# Shaping an antibody against a receiver domain

The target is a cyclic-phosphate processing Receiver domain-containing protein from Erysipelotrichales, possibly just one domain of it.

Target sequence: MKKIFVDDKRTFSAAKKYGYNCVRTYQQCITLLSVFKDIDAINLDYDLGGEETGLDILIYMKQNNIKVREIYIHSTHLEGVKEMEKFIKYNFKDVDYLYCPYSE

Starting antibody Fv: VH: EVQLVESGGGLVQPGGSLRLSCAASGFTFSDYSMHWVRQAPGKGLEWVGALYVGGITYYNSNLKSRFTISRDTSKNTVYLQMNSLRAEDTAVYYCARNRIPFARGSLGYWGQGTLVTVSS VL: DIQMTQSPSSLSASVGDRVTITCRASESVSSSLSWYQQKPGKAPKLLIYNAKNLQSGVPSRFSGSGSGTDFTLTISSLQPEDFATYYCKQNYSFRNTFGQGTKVEIK

The two are predicted to dock like this:
Amino acid sequence: MKKIFVDDKRTFSAAKKYGYNCVRTYQQCITLLSVFKDIDAINLDYDLGGEETGLDILIYMKQNNIKVREIYIHSTHLEGVKEMEKFIKYNFKDVDYLYCPYSE
Amino acid sequence: EVQLVESGGGLVQPGGSLRLSCAASGFTFSDYSMHWVRQAPGKGLEWVGALYVGGITYYNSNLKSRFTISRDTSKNTVYLQMNSLRAEDTAVYYCARNRIPFARGSLGYWGQGTLVTVSS
Amino acid sequence: DIQMTQSPSSLSASVGDRVTITCRASESVSSSLSWYQQKPGKAPKLLIYNAKNLQSGVPSRFSGSGSGTDFTLTISSLQPEDFATYYCKQNYSFRNTFGQGTKVEIK
Repeated sequence: MKKIFVDDKRTFSAAKKYGYNCVRTYQQCITLLSVFKDIDAINLDYDLGGEETGLDILIYMKQNNIKVREIYIHSTHLEGVKEMEKFIKYNFKDVDYLYCPYSE
Repeated sequence: EVQLVESGGGLVQPGGSLRLSCAASGFTFSDYSMHWVRQAPGKGLEWVGALYVGGITYYNSNLKSRFTISRDTSKNTVYLQMNSLRAEDTAVYYCARNRIPFARGSLGYWGQGTLVTVSS
Repeated sequence: DIQMTQSPSSLSASVGDRVTITCRASESVSSSLSWYQQKPGKAPKLLIYNAKNLQSGVPSRFSGSGSGTDFTLTISSLQPEDFATYYCKQNYSFRNTFGQGTKVEIK
């Protein structure tokens, strides 16, 4: 199963139990996407500690035709989540989406 | 080489309208966010707004939707449309580009600025 | 909107001095803060991005630190060419905001 979890600070213990490949940075995520190219799920934070964000990952995925079945967002950055949701709705119409803000 | 050249500044009466242009060259125009920043005489920098990748626009909340940012991709030009101008809009207007593609607004490249004077 | 407050508003210092300028955000901006230098009649120039990263071509005497709400720009040994006004800007929000600026004068 090709699943990616992106978060710059949080522990990965829960995500690893669900079979996610866990990365800390935009660049690490892009590298993994370039290798997989067709993935089952991606779970994104907005703020990744650098200049690039979870929205930039979504833009990369669209521009590079990355196939994805499910997209999750776990960020508490409300302005960023809103823009990511708009982008998903317009560009990933056949993809299952769920907002799951981090609660623990 | 990255170049940003503002134009369209000048004298305008209160209540009037003006469109500023920022001609961009040396980079893939659609990959970067473009920002407008202004500076009233003797005052600090004030962020006016931005056109982000994907056509997303955001504006300084104090401008109350009087300003609109748009682009013409065929001309590699971003515009600032200013309506219902007031004396306090008198400033040098700069256009600026993000440092790297698809990133938030760390403004790595700046134009020379164009002066807008709003006066009776 | 997120307010950015710089301190001090102005300062006078001698060549060779260590200069410290602070910037405080009204709410957390994580590390999404940049520092700019502006000389009279010129466009601003980016010094520091993402709170602590030195922009290419900027002298190593400039450094940035902080995260969350409190940020600092430091000039380790002030030079005559560092006479300028310095601004912080948050880009945590799509709606960016600058601090009011800090004018650095050479004695």

The site combines target loops bearing Asp47, Glu51 and His77 with helices bearing Leu55, Asp56, Ile59, Glu79, Glu83, Lys86 and Phe87. Antibody residues are labelled heavy or light and numbered sequentially along each chain. All structures and outcomes here are computed, with no binding measurements behind them. Each trial mutates the best design so far, called the incumbent, and is compared with it.

## The heavy-chain loops

Trial 1 makes heavy Arg99Ser in CDR-H3, where the arginine forms a salt bridge with target Glu51. The mutation is predicted to weaken binding greatly, so the starting design stays. No reliable pose emerges, but a likely cause is that short, neutral serine cannot replace the charge pair.

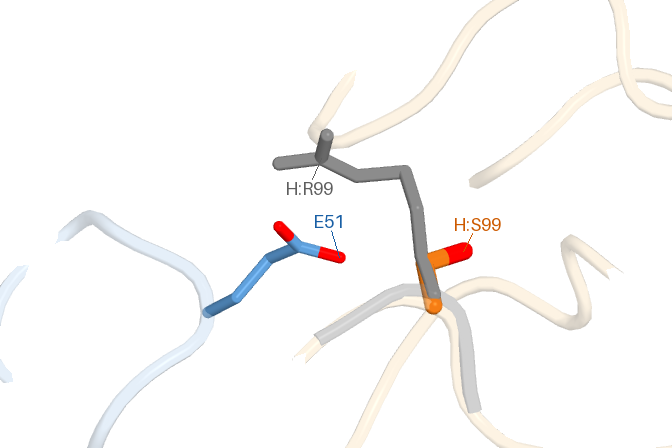
Heavy Arg99Ser is overlaid on the earlier pose near target Glu51, with the old side chain gray, the new one orange and the target blue. Each close-up shows one of several predicted models, with close polar atoms joined by dashes; the text follows the consensus of the predictions, so the two can differ.

Trial 2 combines heavy Gly54Leu and Gly55Asn in CDR-H2, where neither glycine touches the target consistently. The pair is predicted to strengthen binding and is carried forward. Heavy Leu54 rests against target Ile59 and Phe87, heavy Asn55 finds no lasting partner, and heavy Tyr58 stops packing against target Glu83. Covering hydrophobic helix surface is a plausible benefit, although neither mutation is tested alone.

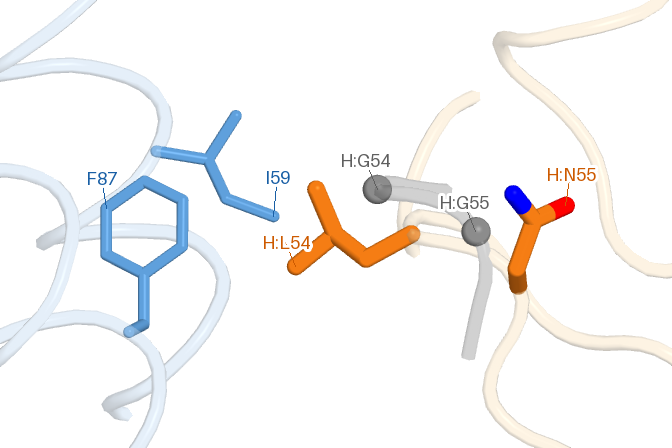
Heavy Gly54Leu and Gly55Asn appear with target Ile59 and Phe87.

## The light chain and neighboring CDR-H3

Trial 3 introduces light Tyr49Glu, replacing a framework ring that lies against target Glu51. This is predicted to be very harmful and is dropped. The binding geometry is uncertain, but the mutation probably trades useful packing for repulsion between carboxylates.

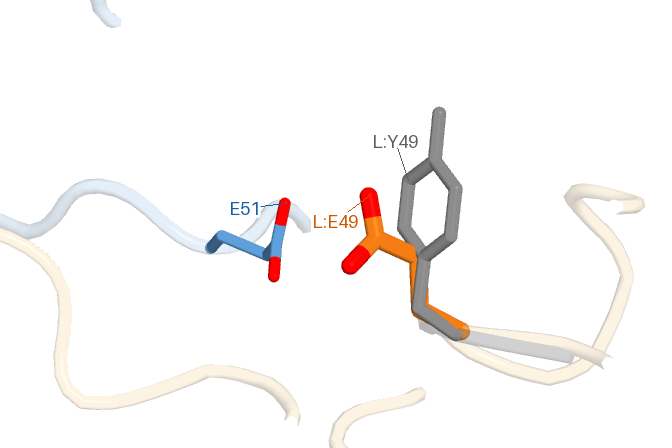
Light Tyr49Glu is overlaid on the earlier pose beside target Glu51.

Trial 4 tests light Phe94Asp in CDR-L3. The phenylalanine packs against target Glu79 and Glu83, and its backbone hydrogen-bonds to that same Glu79. Predicted binding weakens sharply, and the incumbent stands. The variant cannot be placed with confidence. A ring can cover the nonpolar stems of glutamates, whereas aspartate presumably offers little surface and an unwelcome charge.

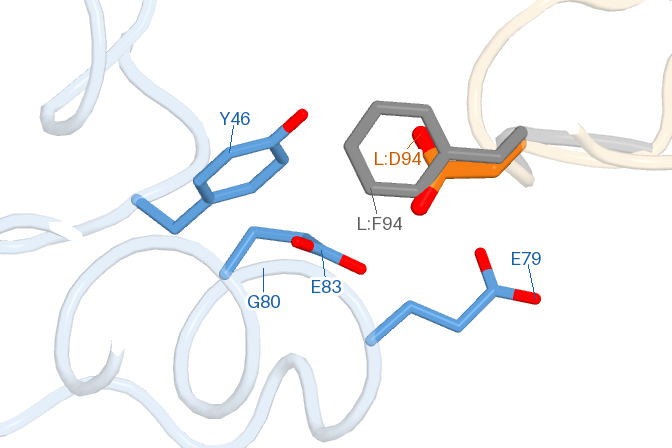
Light Phe94Asp is overlaid on the earlier pose among target Tyr46, Glu79, Gly80 and Glu83.

Trial 5 pairs heavy Arg104Ser with light Phe94Thr, removing the same ring. In the incumbent, this CDR-H3 arginine forms a salt bridge with target Asp47, touches target Thr53 and shares a backbone hydrogen bond with target Glu51. The combination is predicted to be very harmful and is discarded. No dependable pose results; losing the charge, the ring or both could be responsible.

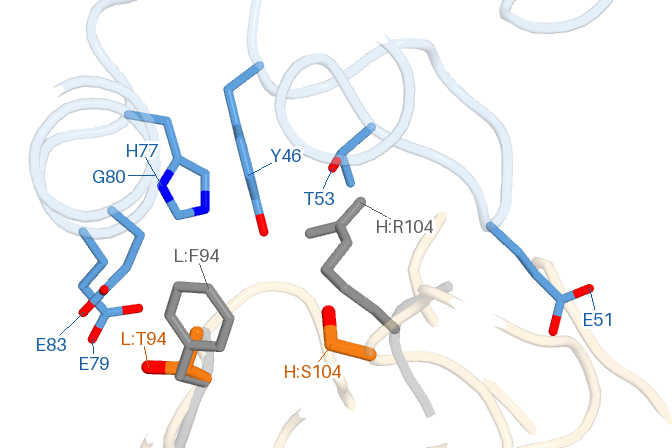
Heavy Arg104Ser and light Phe94Thr are overlaid on the earlier pose near target Glu51, Thr53, Glu79 and Glu83.

Trial 6 makes heavy Phe102Leu and light Arg95Asp. The CDR-H3 phenylalanine contacts target Ile59, while the CDR-L3 arginine forms a salt bridge with target Glu79. Together they are predicted to weaken binding severely, and neither mutation is kept. The complex is too uncertain to interpret. Reversing a charge beside a glutamate is a natural suspect, but the leucine may contribute.

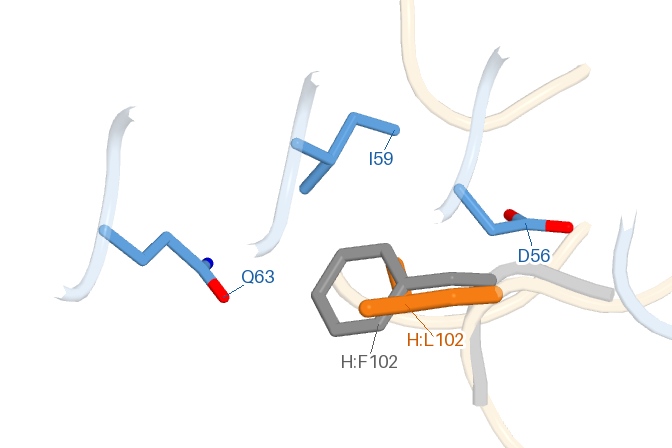
Heavy Phe102Leu is overlaid on the earlier pose near target Asp56, Ile59 and Gln63.

Trial 7 removes a hydroxyl through light Tyr92Phe. This CDR-L3 tyrosine leans on target Asp47 and His77, with a backbone hydrogen bond to the histidine. The mutation is predicted to be harmless but brings no clear gain, so the tyrosine stays. Phenylalanine preserves these contacts, suggesting that the ring and backbone do the work.

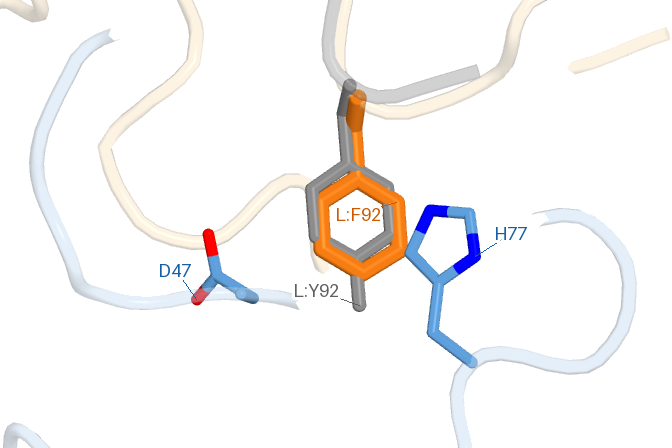
Light Tyr92Phe appears with target Asp47 and His77.

Trial 8 joins heavy Phe102Trp, enlarging the ring on target Ile59, with light Phe94Ser, removing the ring on target Glu79 and Glu83. Predicted binding is much weaker, and the incumbent remains. There is no trustworthy pose to show whether tryptophan crowds the helix, serine leaves a gap, or both.

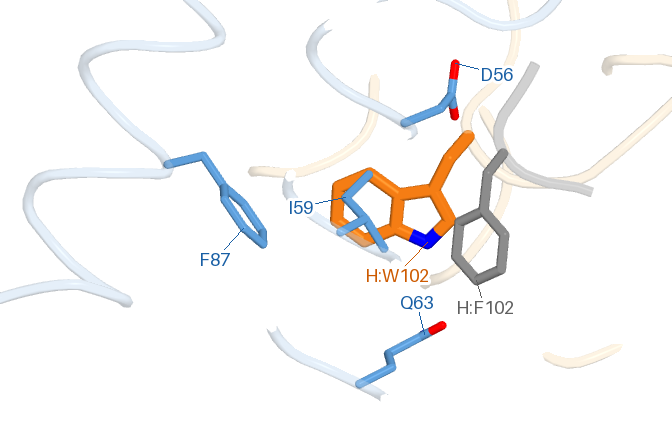
Heavy Phe102Trp appears with target Asp56, Ile59, Gln63 and Phe87.

## Around target Glu83 and Glu51

Trial 9 combines heavy Ile56Leu in CDR-H2 with heavy Ser106Val in CDR-H3. The isoleucine packs against target Glu83, and the serine only grazes target Glu51. The pair is predicted to be harmful and is set aside. Leucine keeps the isoleucine's contact and valine packs against target Glu51, but heavy Leu54 loses target Ile59. That loss may matter, as may putting a nonpolar group beside a carboxylate.

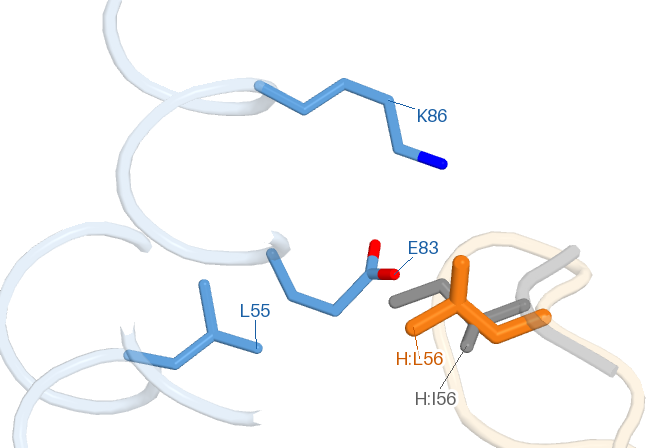
Heavy Ile56Leu appears with target Leu55, Glu83 and Lys86.

Trial 10 trims the same isoleucine on target Glu83 with heavy Ile56Val alone. This is predicted to weaken binding, leaving the incumbent in place. Valine still touches that glutamate, and heavy Phe102 gains contact with target Asp56, so the contacts do not explain the decline.

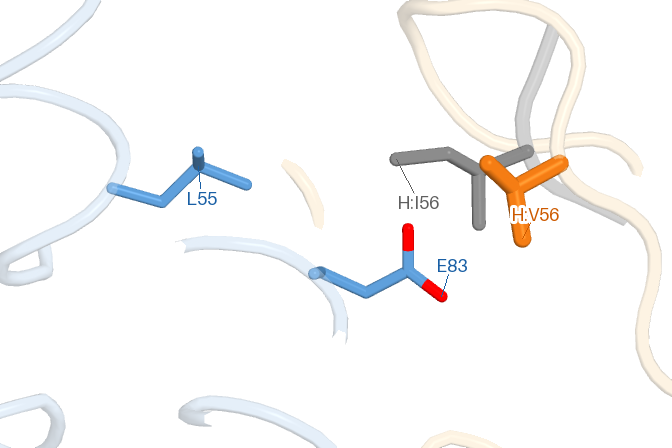
Heavy Ile56Val is shown beside target Leu55 and Glu83.

Trial 11 tries heavy Arg99Lys, retaining a positive charge at the salt bridge with target Glu51. The mutation is predicted to be very harmful, and arginine stays. No convincing pose is found. Since both serine and lysine fare badly, the position probably needs arginine's reach or its flat, hydrogen-bonding guanidinium group as well as its charge.

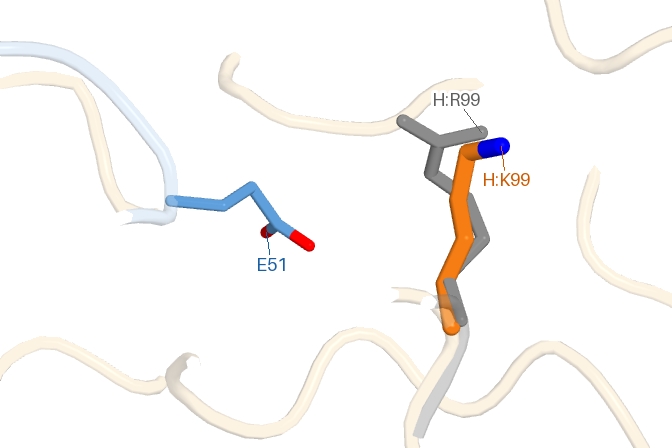
Heavy Arg99Lys is shown beside target Glu51.

Trial 12 makes light Phe94Lys, placing a positive charge where the ring meets target Glu79 and Glu83. Predicted binding weakens greatly, and the mutation is dropped. Its pose is unresolved. With either charge disfavored here, the likely requirement is a broad nonpolar surface, despite the acidic neighbors.

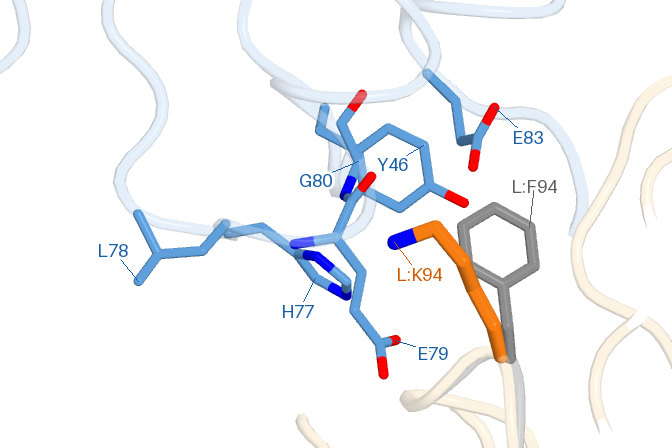
Light Phe94Lys is overlaid on the earlier pose among target Tyr46, His77, Glu79 and Glu83.

## Where the heavy chain meets the helices

Trial 13 introduces heavy Phe102His at the ring touching target Ile59. The mutation is predicted to be helpful and joins the incumbent. Histidine only brushes target Asp56, Ile59 and Gln63, while heavy Arg104 loses its backbone hydrogen bond with target Glu51. A smaller, polar ring may suit this partly polar patch, but the contacts alone do not account for the gain.

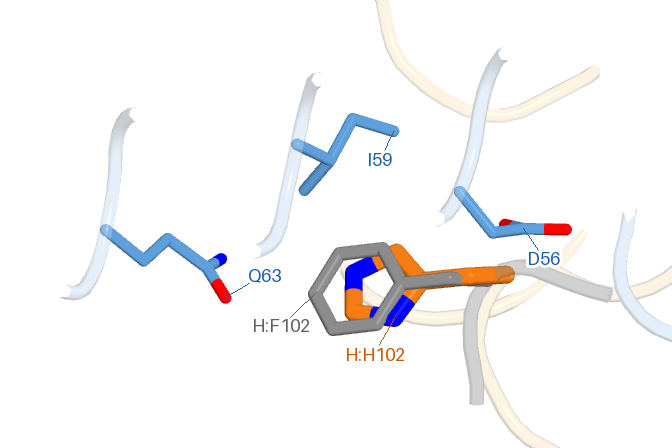
Heavy Phe102His appears with target Asp56, Ile59 and Gln63.

Trial 14 tests heavy Ile56Ser, again replacing the isoleucine against target Glu83. It is predicted to strengthen binding and is carried forward. Serine hydrogen-bonds to that glutamate, while heavy Tyr58 ceases to. Heavy Leu54 leaves target Ile59, packs against target Leu55 and Glu83, and gains a backbone hydrogen bond to target Lys86. Heavy Ala103 loses contact with target Glu51. A small hydroxyl plausibly suits the carboxylate better than isoleucine, leucine or valine does, and may let the loop resettle.

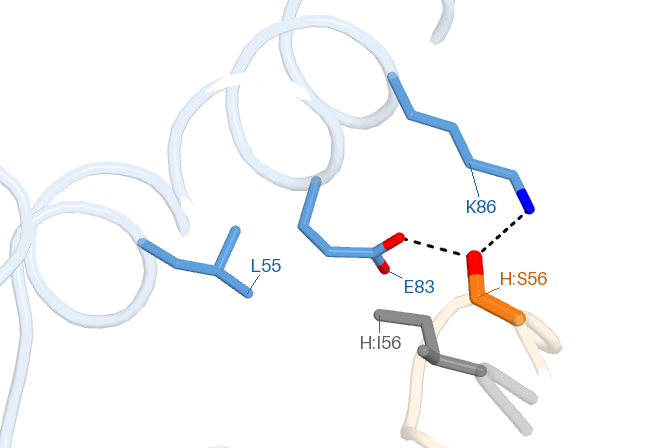
Heavy Ile56Ser appears with target Leu55, Glu83 and Lys86.

Trial 15 makes heavy Ala103Ser in CDR-H3, where the alanine's backbone now hydrogen-bonds to target Asp56. Predicted binding is essentially unchanged, so alanine stays. Serine bonds instead to the backbone of target Glu51, perhaps an even exchange.

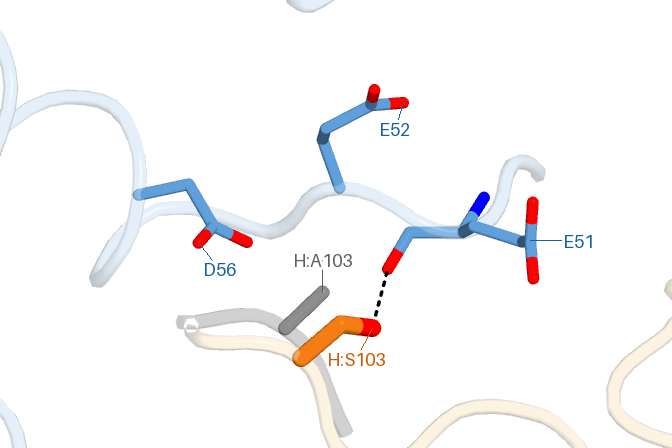
Heavy Ala103Ser appears with target Glu51, Glu52 and Asp56.

## The whole interface

The best design comes from trial 14 and carries heavy Gly54Leu, Gly55Asn, Ile56Ser and Phe102His. It is predicted to bind far more strongly than the start, with a confidently modelled interface.

Final sequence: VH: EVQLVESGGGLVQPGGSLRLSCAASGFTFSDYSMHWVRQAPGKGLEWVGALYVLNSTYYNSNLKSRFTISRDTSKNTVYLQMNSLRAEDTAVYYCARNRIPHARGSLGYWGQGTLVTVSS VL: DIQMTQSPSSLSASVGDRVTITCRASESVSSSLSWYQQKPGKAPKLLIYNAKNLQSGVPSRFSGSGSGTDFTLTISSLQPEDFATYYCKQNYSFRNTFGQGTKVEIK

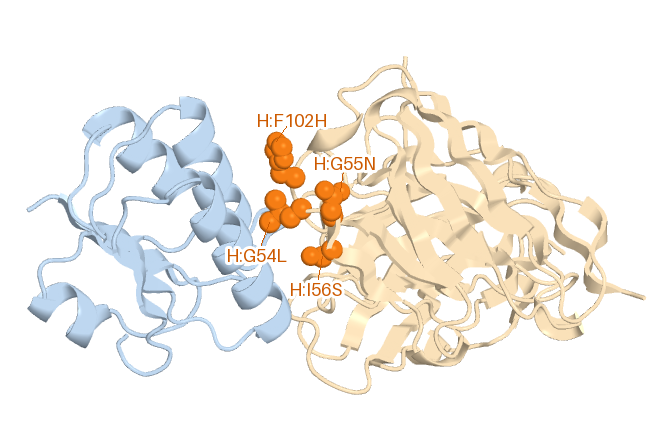
The final complex shows the target in pale blue and the antibody in pale orange, with mutated side chains as orange spheres.

At the target's acidic loop, the predictions favor arginines: heavy Arg99 pairs with target Glu51, and heavy Arg104 with target Asp47, although the latter arginine is never mutated alone. They also favor aromatic rings, with light Tyr49 against target Glu51, light Phe94 across target Glu79 and Glu83, and either tyrosine or phenylalanine at light position 92 beside target His77.

Along the helices, they favor a small hydrogen-bond donor at heavy position 56 and histidine over phenylalanine at heavy position 102. Hydrophobic heavy Leu54, introduced together with heavy Asn55, covers target Leu55 and Phe87.

The predictions argue against acidic residues at light positions 49 and 94, and against lysine in place of heavy Arg99 or light Phe94. Even on this acidic surface, a positive charge appears useful only when the side chain's shape also fits.